Editing a minibinder against the cysteine protease Prp

A surface rich in alanine and glycine gives a binder few side chains to grip, so shape and backbone hydrogen bonds have to be considered together. That was the problem at this largely helical site on Prp, a bacterial ribosomal processing cysteine protease, where small residues lay among larger hydrophobic and polar ones.

Target sequence: MIKVHLIKKDDQYISLEVVGHANYAEHGQDLVCAAVSAIVIGGFNAFNDSDIKSIELKEGYAFVEVDLNKGQEVLKVLEIQLKTLEESYPKYIKIK

Starting minibinder, 78 residues: YGFASSSSKKLRKAAVKDYKDELEELLDEDDDDDDAAVAAIVNSIASFIARAKKNGKVDDDVQELEELLEEYERKKAS

Here is the predicted structure of the unmutated complex.
Amino acid sequence: MIKVHLIKKDDQYISLEVVGHANYAEHGQDLVCAAVSAIVIGGFNAFNDSDIKSIELKEGYAFVEVDLNKGQEVLKVLEIQLKTLEESYPKYIKIK
Amino acid sequence: YGFASSSSKKLRKAAVKDYKDELEELLDEDDDDDDAAVAAIVNSIASFIARAKKNGKVDDDVQELEELLEEYERKKAS
């Protein structure tokens, strides 16, 4: 299961953490992992470098934290896209 | 020295590699279904290309991704 942890404070996006792989051998499992990867790497490439407080990307783990009031549009798009996947694949991705 | 520049370039290179691999897998699959995972992949790649065009950063990698995406879209339409 892929776990997404999105932190907001006073209606401001603070950070996004994506952990794990969908641990299953079937073809559909690989496709959900691919979709999450596409969303995350696309979003991480959309930030202005000056808006990023911390960023890390490695196998099975992705994390970004933004400066206050920065990167809000990118994090909002990431939230929308990941929630859309969760609606279609609730067994494989969970957002909290 | 070069850490910040290295990180930005690494993120771009990772995206190009990931998207090329994903498009090649989509082209290999006989997938008649228009499911949410495929849409997420295709939309992410299209947005990456569009942003590169808007910022004037179209290079050989972006052109190759665009050609692969067009090939995928032609296959899907036929």

All structures and binding outcomes here were computed, and none was measured.

The starting binder used two helices. On helix 1, the backbones of L11 and R12 hydrogen-bonded to target N45, while A15, D18, Y19 and E22 met the target helix between A34 and G42. On helix 2, A36 and A37 lay against target Y89, and A40, I41, S44, F48 and R51 followed that same target helix. Each trial edited the best design so far.

Trial 1. A40Y was predicted to reduce binding sharply. Binder A40, on helix 2, had rested against target I39, and with tyrosine there the binder could not be placed reliably. A space suited to a methyl group probably could not take a phenol ring. Alanine stayed.

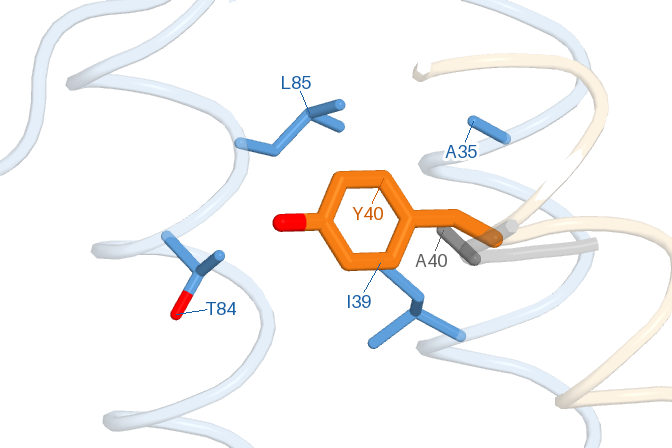
Binder edit A40Y with target A35, I39, T84 and L85, showing the old side chain in gray, the new one in orange and target residues in blue. In every panel, a dashed line is a polar contact in that particular model; the text counts only contacts that most of the models share.

Trial 2. The A37D variant was expected to bind far less avidly than the best design so far. On helix 2, A37 had touched target L31 and Y89 and hydrogen-bonded to Y89 through its own backbone. Aspartate gave no trustworthy complex, perhaps because a carboxylate is costly to strip of water between leucine and an aromatic ring. The edit was dropped.

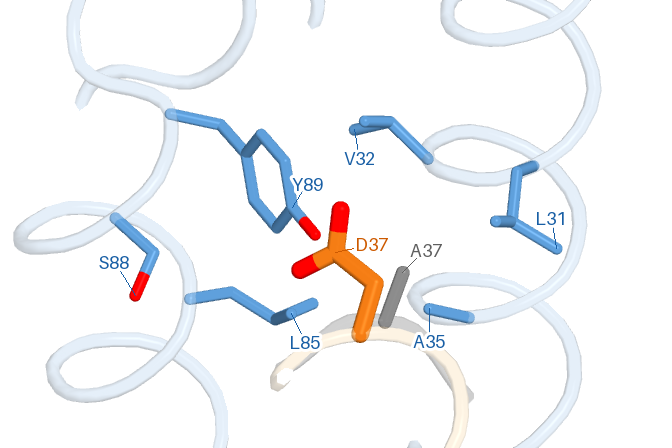
Binder edit A37D laid onto the earlier design's pose, with target L31, V32, A35, L85, S88 and Y89.

Trial 3. With A37W on the binder, predicted affinity fell steeply. The alanine's fit against target L31 and Y89 again gave way to an uncertain arrangement. Since an uncharged replacement also fared badly, limited room seemed a likely constraint, and A37 was retained.

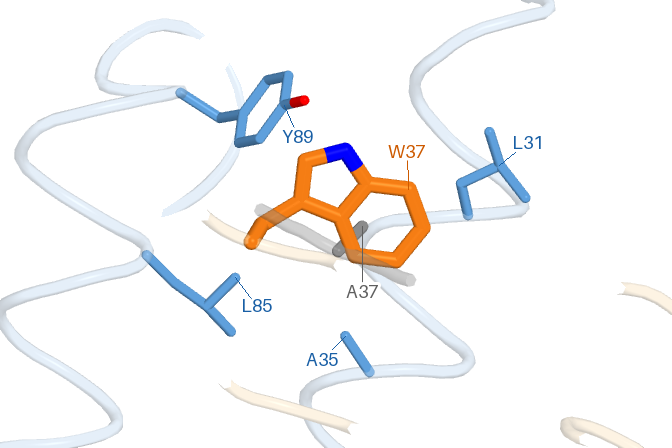
Binder edit A37W with target L31, A35, L85 and Y89.

Trial 4. What L11N did to modelled binding was weaken it. The backbone hydrogen bond from this helix 1 position to target N45 dwindled to a glancing contact, and the binder shifted. Its Y1 reached target H27 and its F3 met target I2 and V18, but A15 left target I41 and D18 lost its hydrogen bond to target S37. The new contacts apparently did not repay the unseating of helix 1, so leucine stayed.

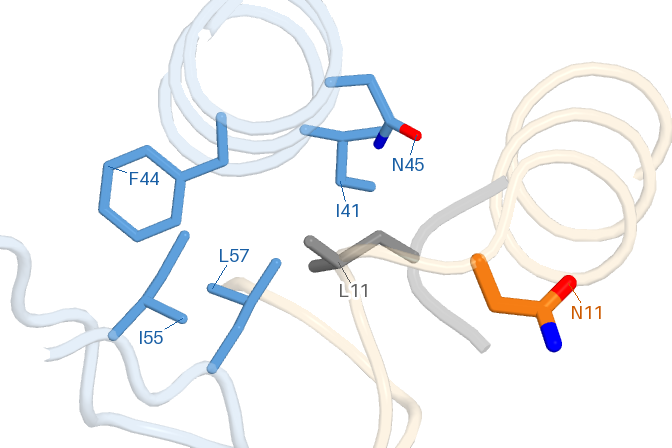
Binder edit L11N with target I41, F44, N45, I55 and L57.

Trial 5. For E29W, the prediction was little change in binding. Binder E29, in a loop, had no lasting contact with the target, whereas tryptophan leaned on target L31. The added hydrophobic contact may have been too exposed or mobile to count for much, and the edit was not carried forward.

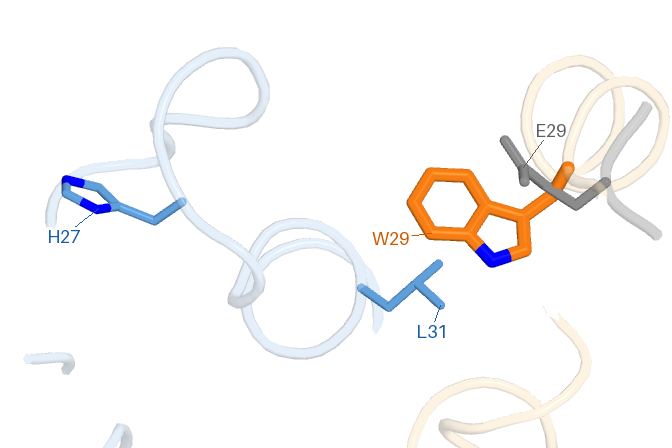
Binder edit E29W with target H27 and L31.

Trial 6. The R12G variant was predicted to bind much more weakly than the best design so far. R12, on helix 1, had hydrogen-bonded to target N45 through its backbone. Glycine could in principle do the same, yet no dependable binding mode emerged. Its flexibility may have loosened the helix that presented that backbone, and the edit was discarded.

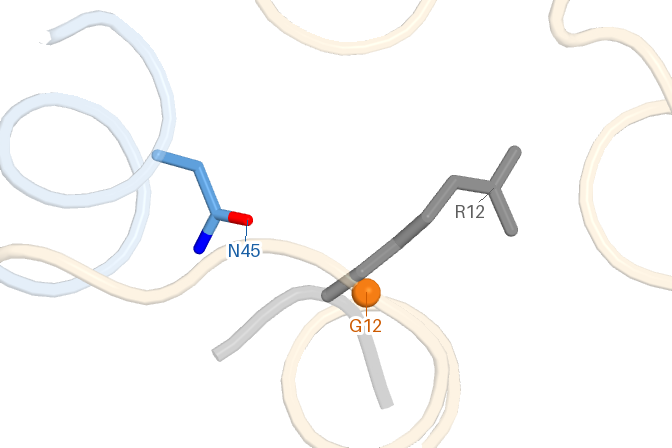
Binder edit R12G laid onto the earlier design's pose, with target N45.

Trial 7. With A36K, computed affinity dropped far below that of the best design so far. The helix 2 alanine had touched target Y89, and lysine kept that contact while adding target S88. These contacts did not explain the loss, although confining a long, charged side chain could have carried a cost. A36 remained.

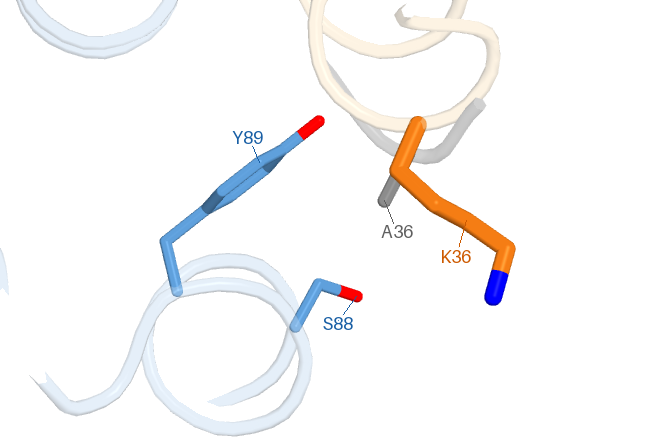
Binder edit A36K with target S88 and Y89.

Trial 8. The predicted effect of I41L was to weaken binding greatly. Binder I41, on helix 2, had covered target A34, A35 and A38, and its isomer left the docking unresolved. With size and hydrophobicity nearly unchanged, the likely issue was shape: leucine branches one carbon farther from the backbone. Isoleucine was kept.

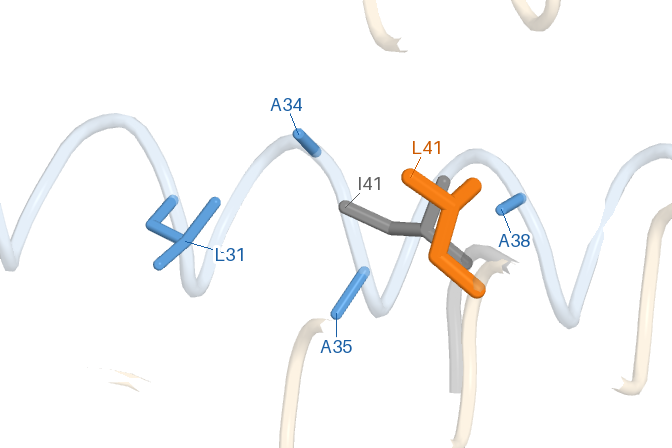
Binder edit I41L laid onto the earlier design's pose, with target L31, A34, A35 and A38.

Trial 9. I41F was predicted to reduce binding severely. Where isoleucine had fitted over target A34, A35 and A38, phenylalanine yielded no convincing complex and was set aside. Taken with the leucine result, this suggested that the alanine patch needed a particular contour that hydrophobic bulk alone could not supply.

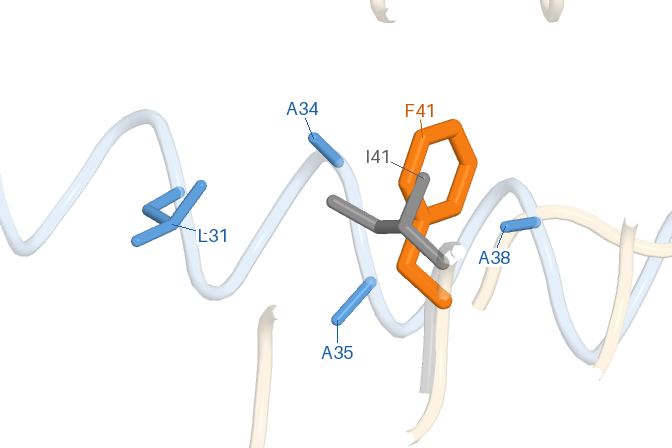
Binder edit I41F laid onto the earlier design's pose, with target L31, A34, A35 and A38.

Trial 10. The F48Y variant was expected to bind far less tightly than the best design so far. F48, on helix 2, had lain against target N45, and adding a hydroxyl left the binder's position in doubt. That group may have been crowded or buried without a partner, though the contacts could not settle this. Phenylalanine stayed.

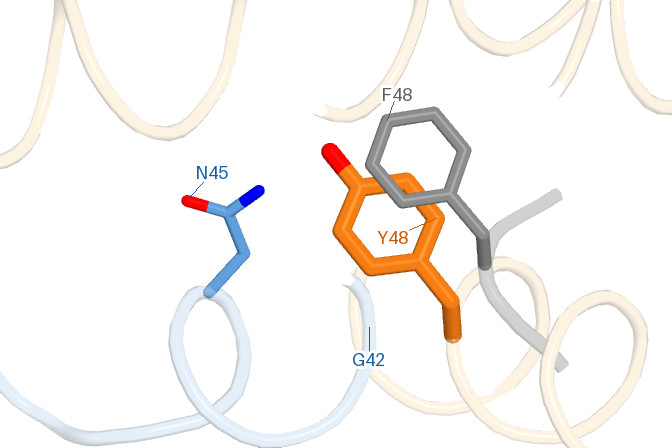
Binder edit F48Y with target G42 and N45.

Trial 11. With R12H, predicted affinity roughly matched that of the best design so far. Histidine preserved the backbone hydrogen bond to target N45, while binder D35 and the backbone of A36 gained hydrogen bonds to target Y89, with no evident benefit. Set beside glycine, this suggested that position 12 needed a side chain to steady the helix, though not necessarily arginine. The edit was not adopted.

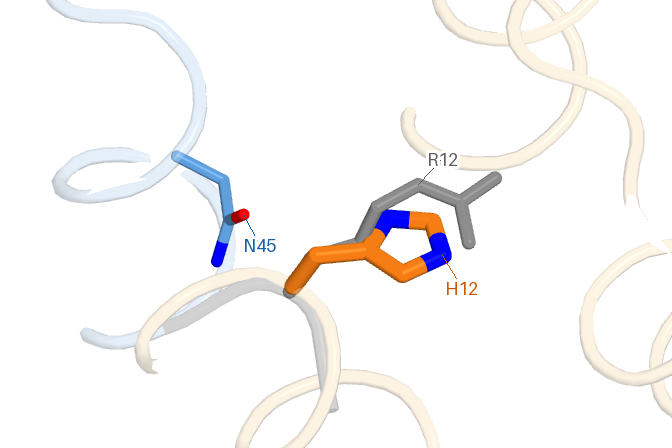
Binder edit R12H with target N45.

Trial 12. What E25L did to predicted binding was strengthen it. The helix 1 glutamate had no stable partner on the target, but leucine settled against target Q29 and L31, plausibly covering nonpolar surface that a carboxylate suited poorly. Binder L11, D18 and E22 also gained packing against target I55, I41 and A38, respectively, while binder A36 lost touch with target Y89. This became the best design so far.

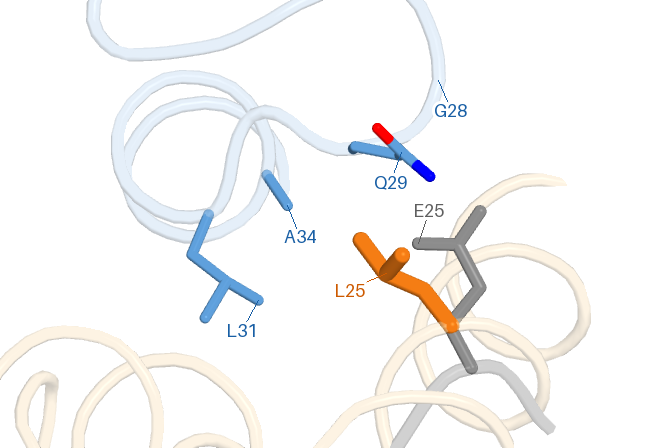
Binder edit E25L with target G28, Q29, L31 and A34.

Trial 13. S44N, added to the E25L design, was predicted to leave binding about the same. On helix 2, asparagine kept serine's contact with target A38 and added a hydrogen bond to target Q81. Binder A36 regained target Y89, but D34 in the binder's loop lost its hydrogen bonds to target Y24 and Y89 and its packing against Y24. Gains and losses may have cancelled, and serine was retained.

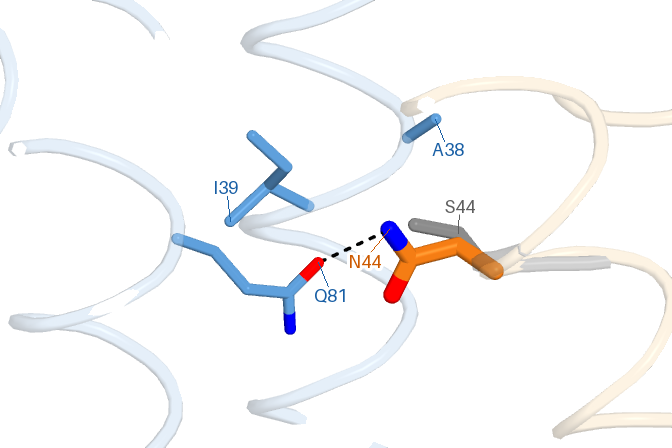
Binder edit S44N with target A38, I39 and Q81.

Trial 14. The S7R variant was expected to bind more avidly than the best design so far. Serine, on helix 1, had made no persistent target contact. Arginine formed a salt bridge with target D49, hydrogen-bonded to the target backbone at D49 and I52, and lay against target I52 and I55. Its long aliphatic stem and charged tip seemed well matched to this mixed patch. S7R was carried forward with E25L.

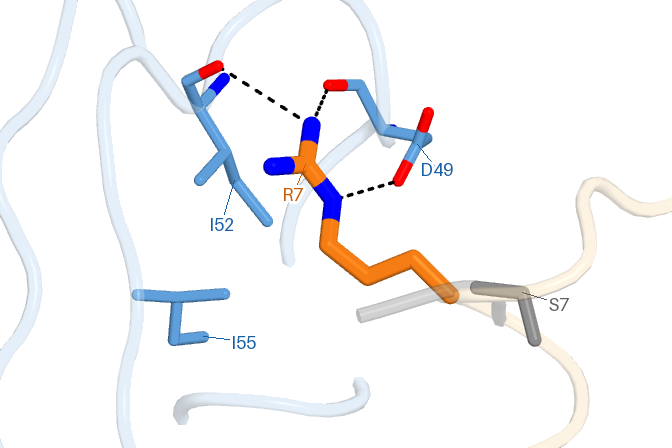
Binder edit S7R with target D49, I52 and I55.

Trial 15. With A15G, modelled affinity decreased greatly. The helix 1 alanine had pressed against target I41, which glycine only grazed. Farther along, binder D18 lost its hydrogen bond to target S37, E22 lost its bond to the backbone of target A38, and L25 parted from target Q29. Removing the methyl group probably cost both packing and helix stability, so alanine stayed.

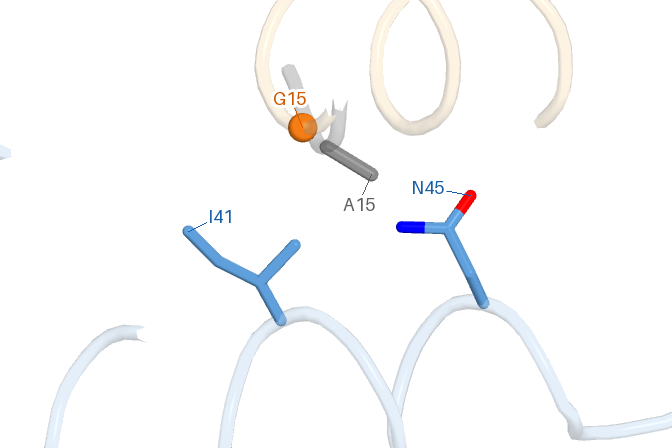
Binder edit A15G with target I41 and N45.

Trial 16. The computed effect of A37L was to weaken binding. Leucine kept contact with target L31 and Y89 and reached target V32 and A35, but the backbone hydrogen bond to Y89 disappeared. Extra bulk may have held helix 2 out of position, consistent with aspartate and tryptophan also being larger than alanine. The edit was dropped.

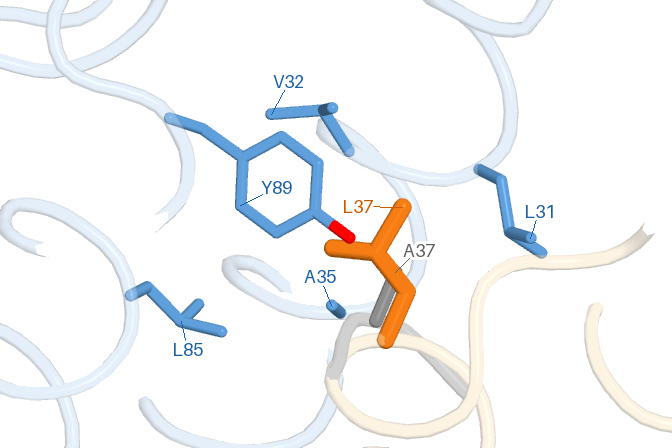
Binder edit A37L with target L31, V32, A35, L85 and Y89.

The best design overall was S7R/E25L. It had a confidently modelled interface and was predicted to bind far better than the start.

Final sequence: YGFASSRSKKLRKAAVKDYKDELELLLDEDDDDDDAAVAAIVNSIASFIARAKKNGKVDDDVQELEELLEEYERKKAS

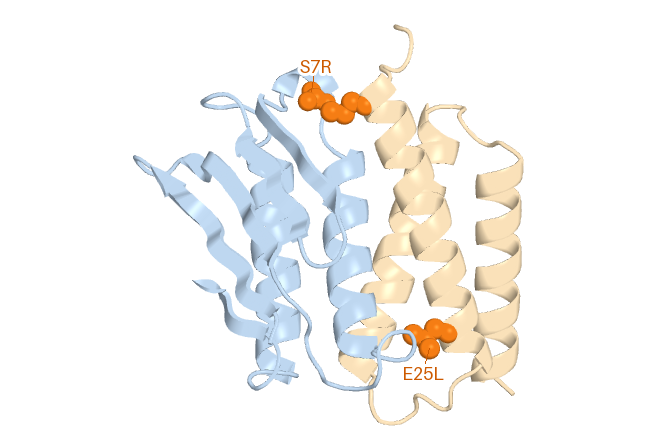
The whole final complex, with the target in pale blue, the binder in pale orange and the S7R/E25L side chains as orange spheres.

For this target, the predictions favored a closely fitted core with added reach at its edges. In the binder's core, that meant alanine at positions 15, 37 and 40, against target I41, the L31 and Y89 pair, and I39, respectively. It also meant isoleucine at 41 over the target's alanine patch and phenylalanine at 48 against target N45. Helix 1 held N45 through the backbones of L11 and position 12, where arginine or histidine served. Binder D18, Y19, E22 and D34 supplied further hydrogen bonds but were never edited.

At the edges, the predictions favored a hydrophobic leucine at binder position 25, beside target Q29 and L31, and a long, cationic arginine at 7, reaching target D49, I52 and I55. They disfavored larger side chains at binder positions 36, 37 and 40, glycine at 12 or 15, asparagine at 11, and even conservative replacements at 41 and 48. Extra contacts alone did not ensure better predicted binding: both gains came from recruiting an unengaged helix position while leaving the core residues intact.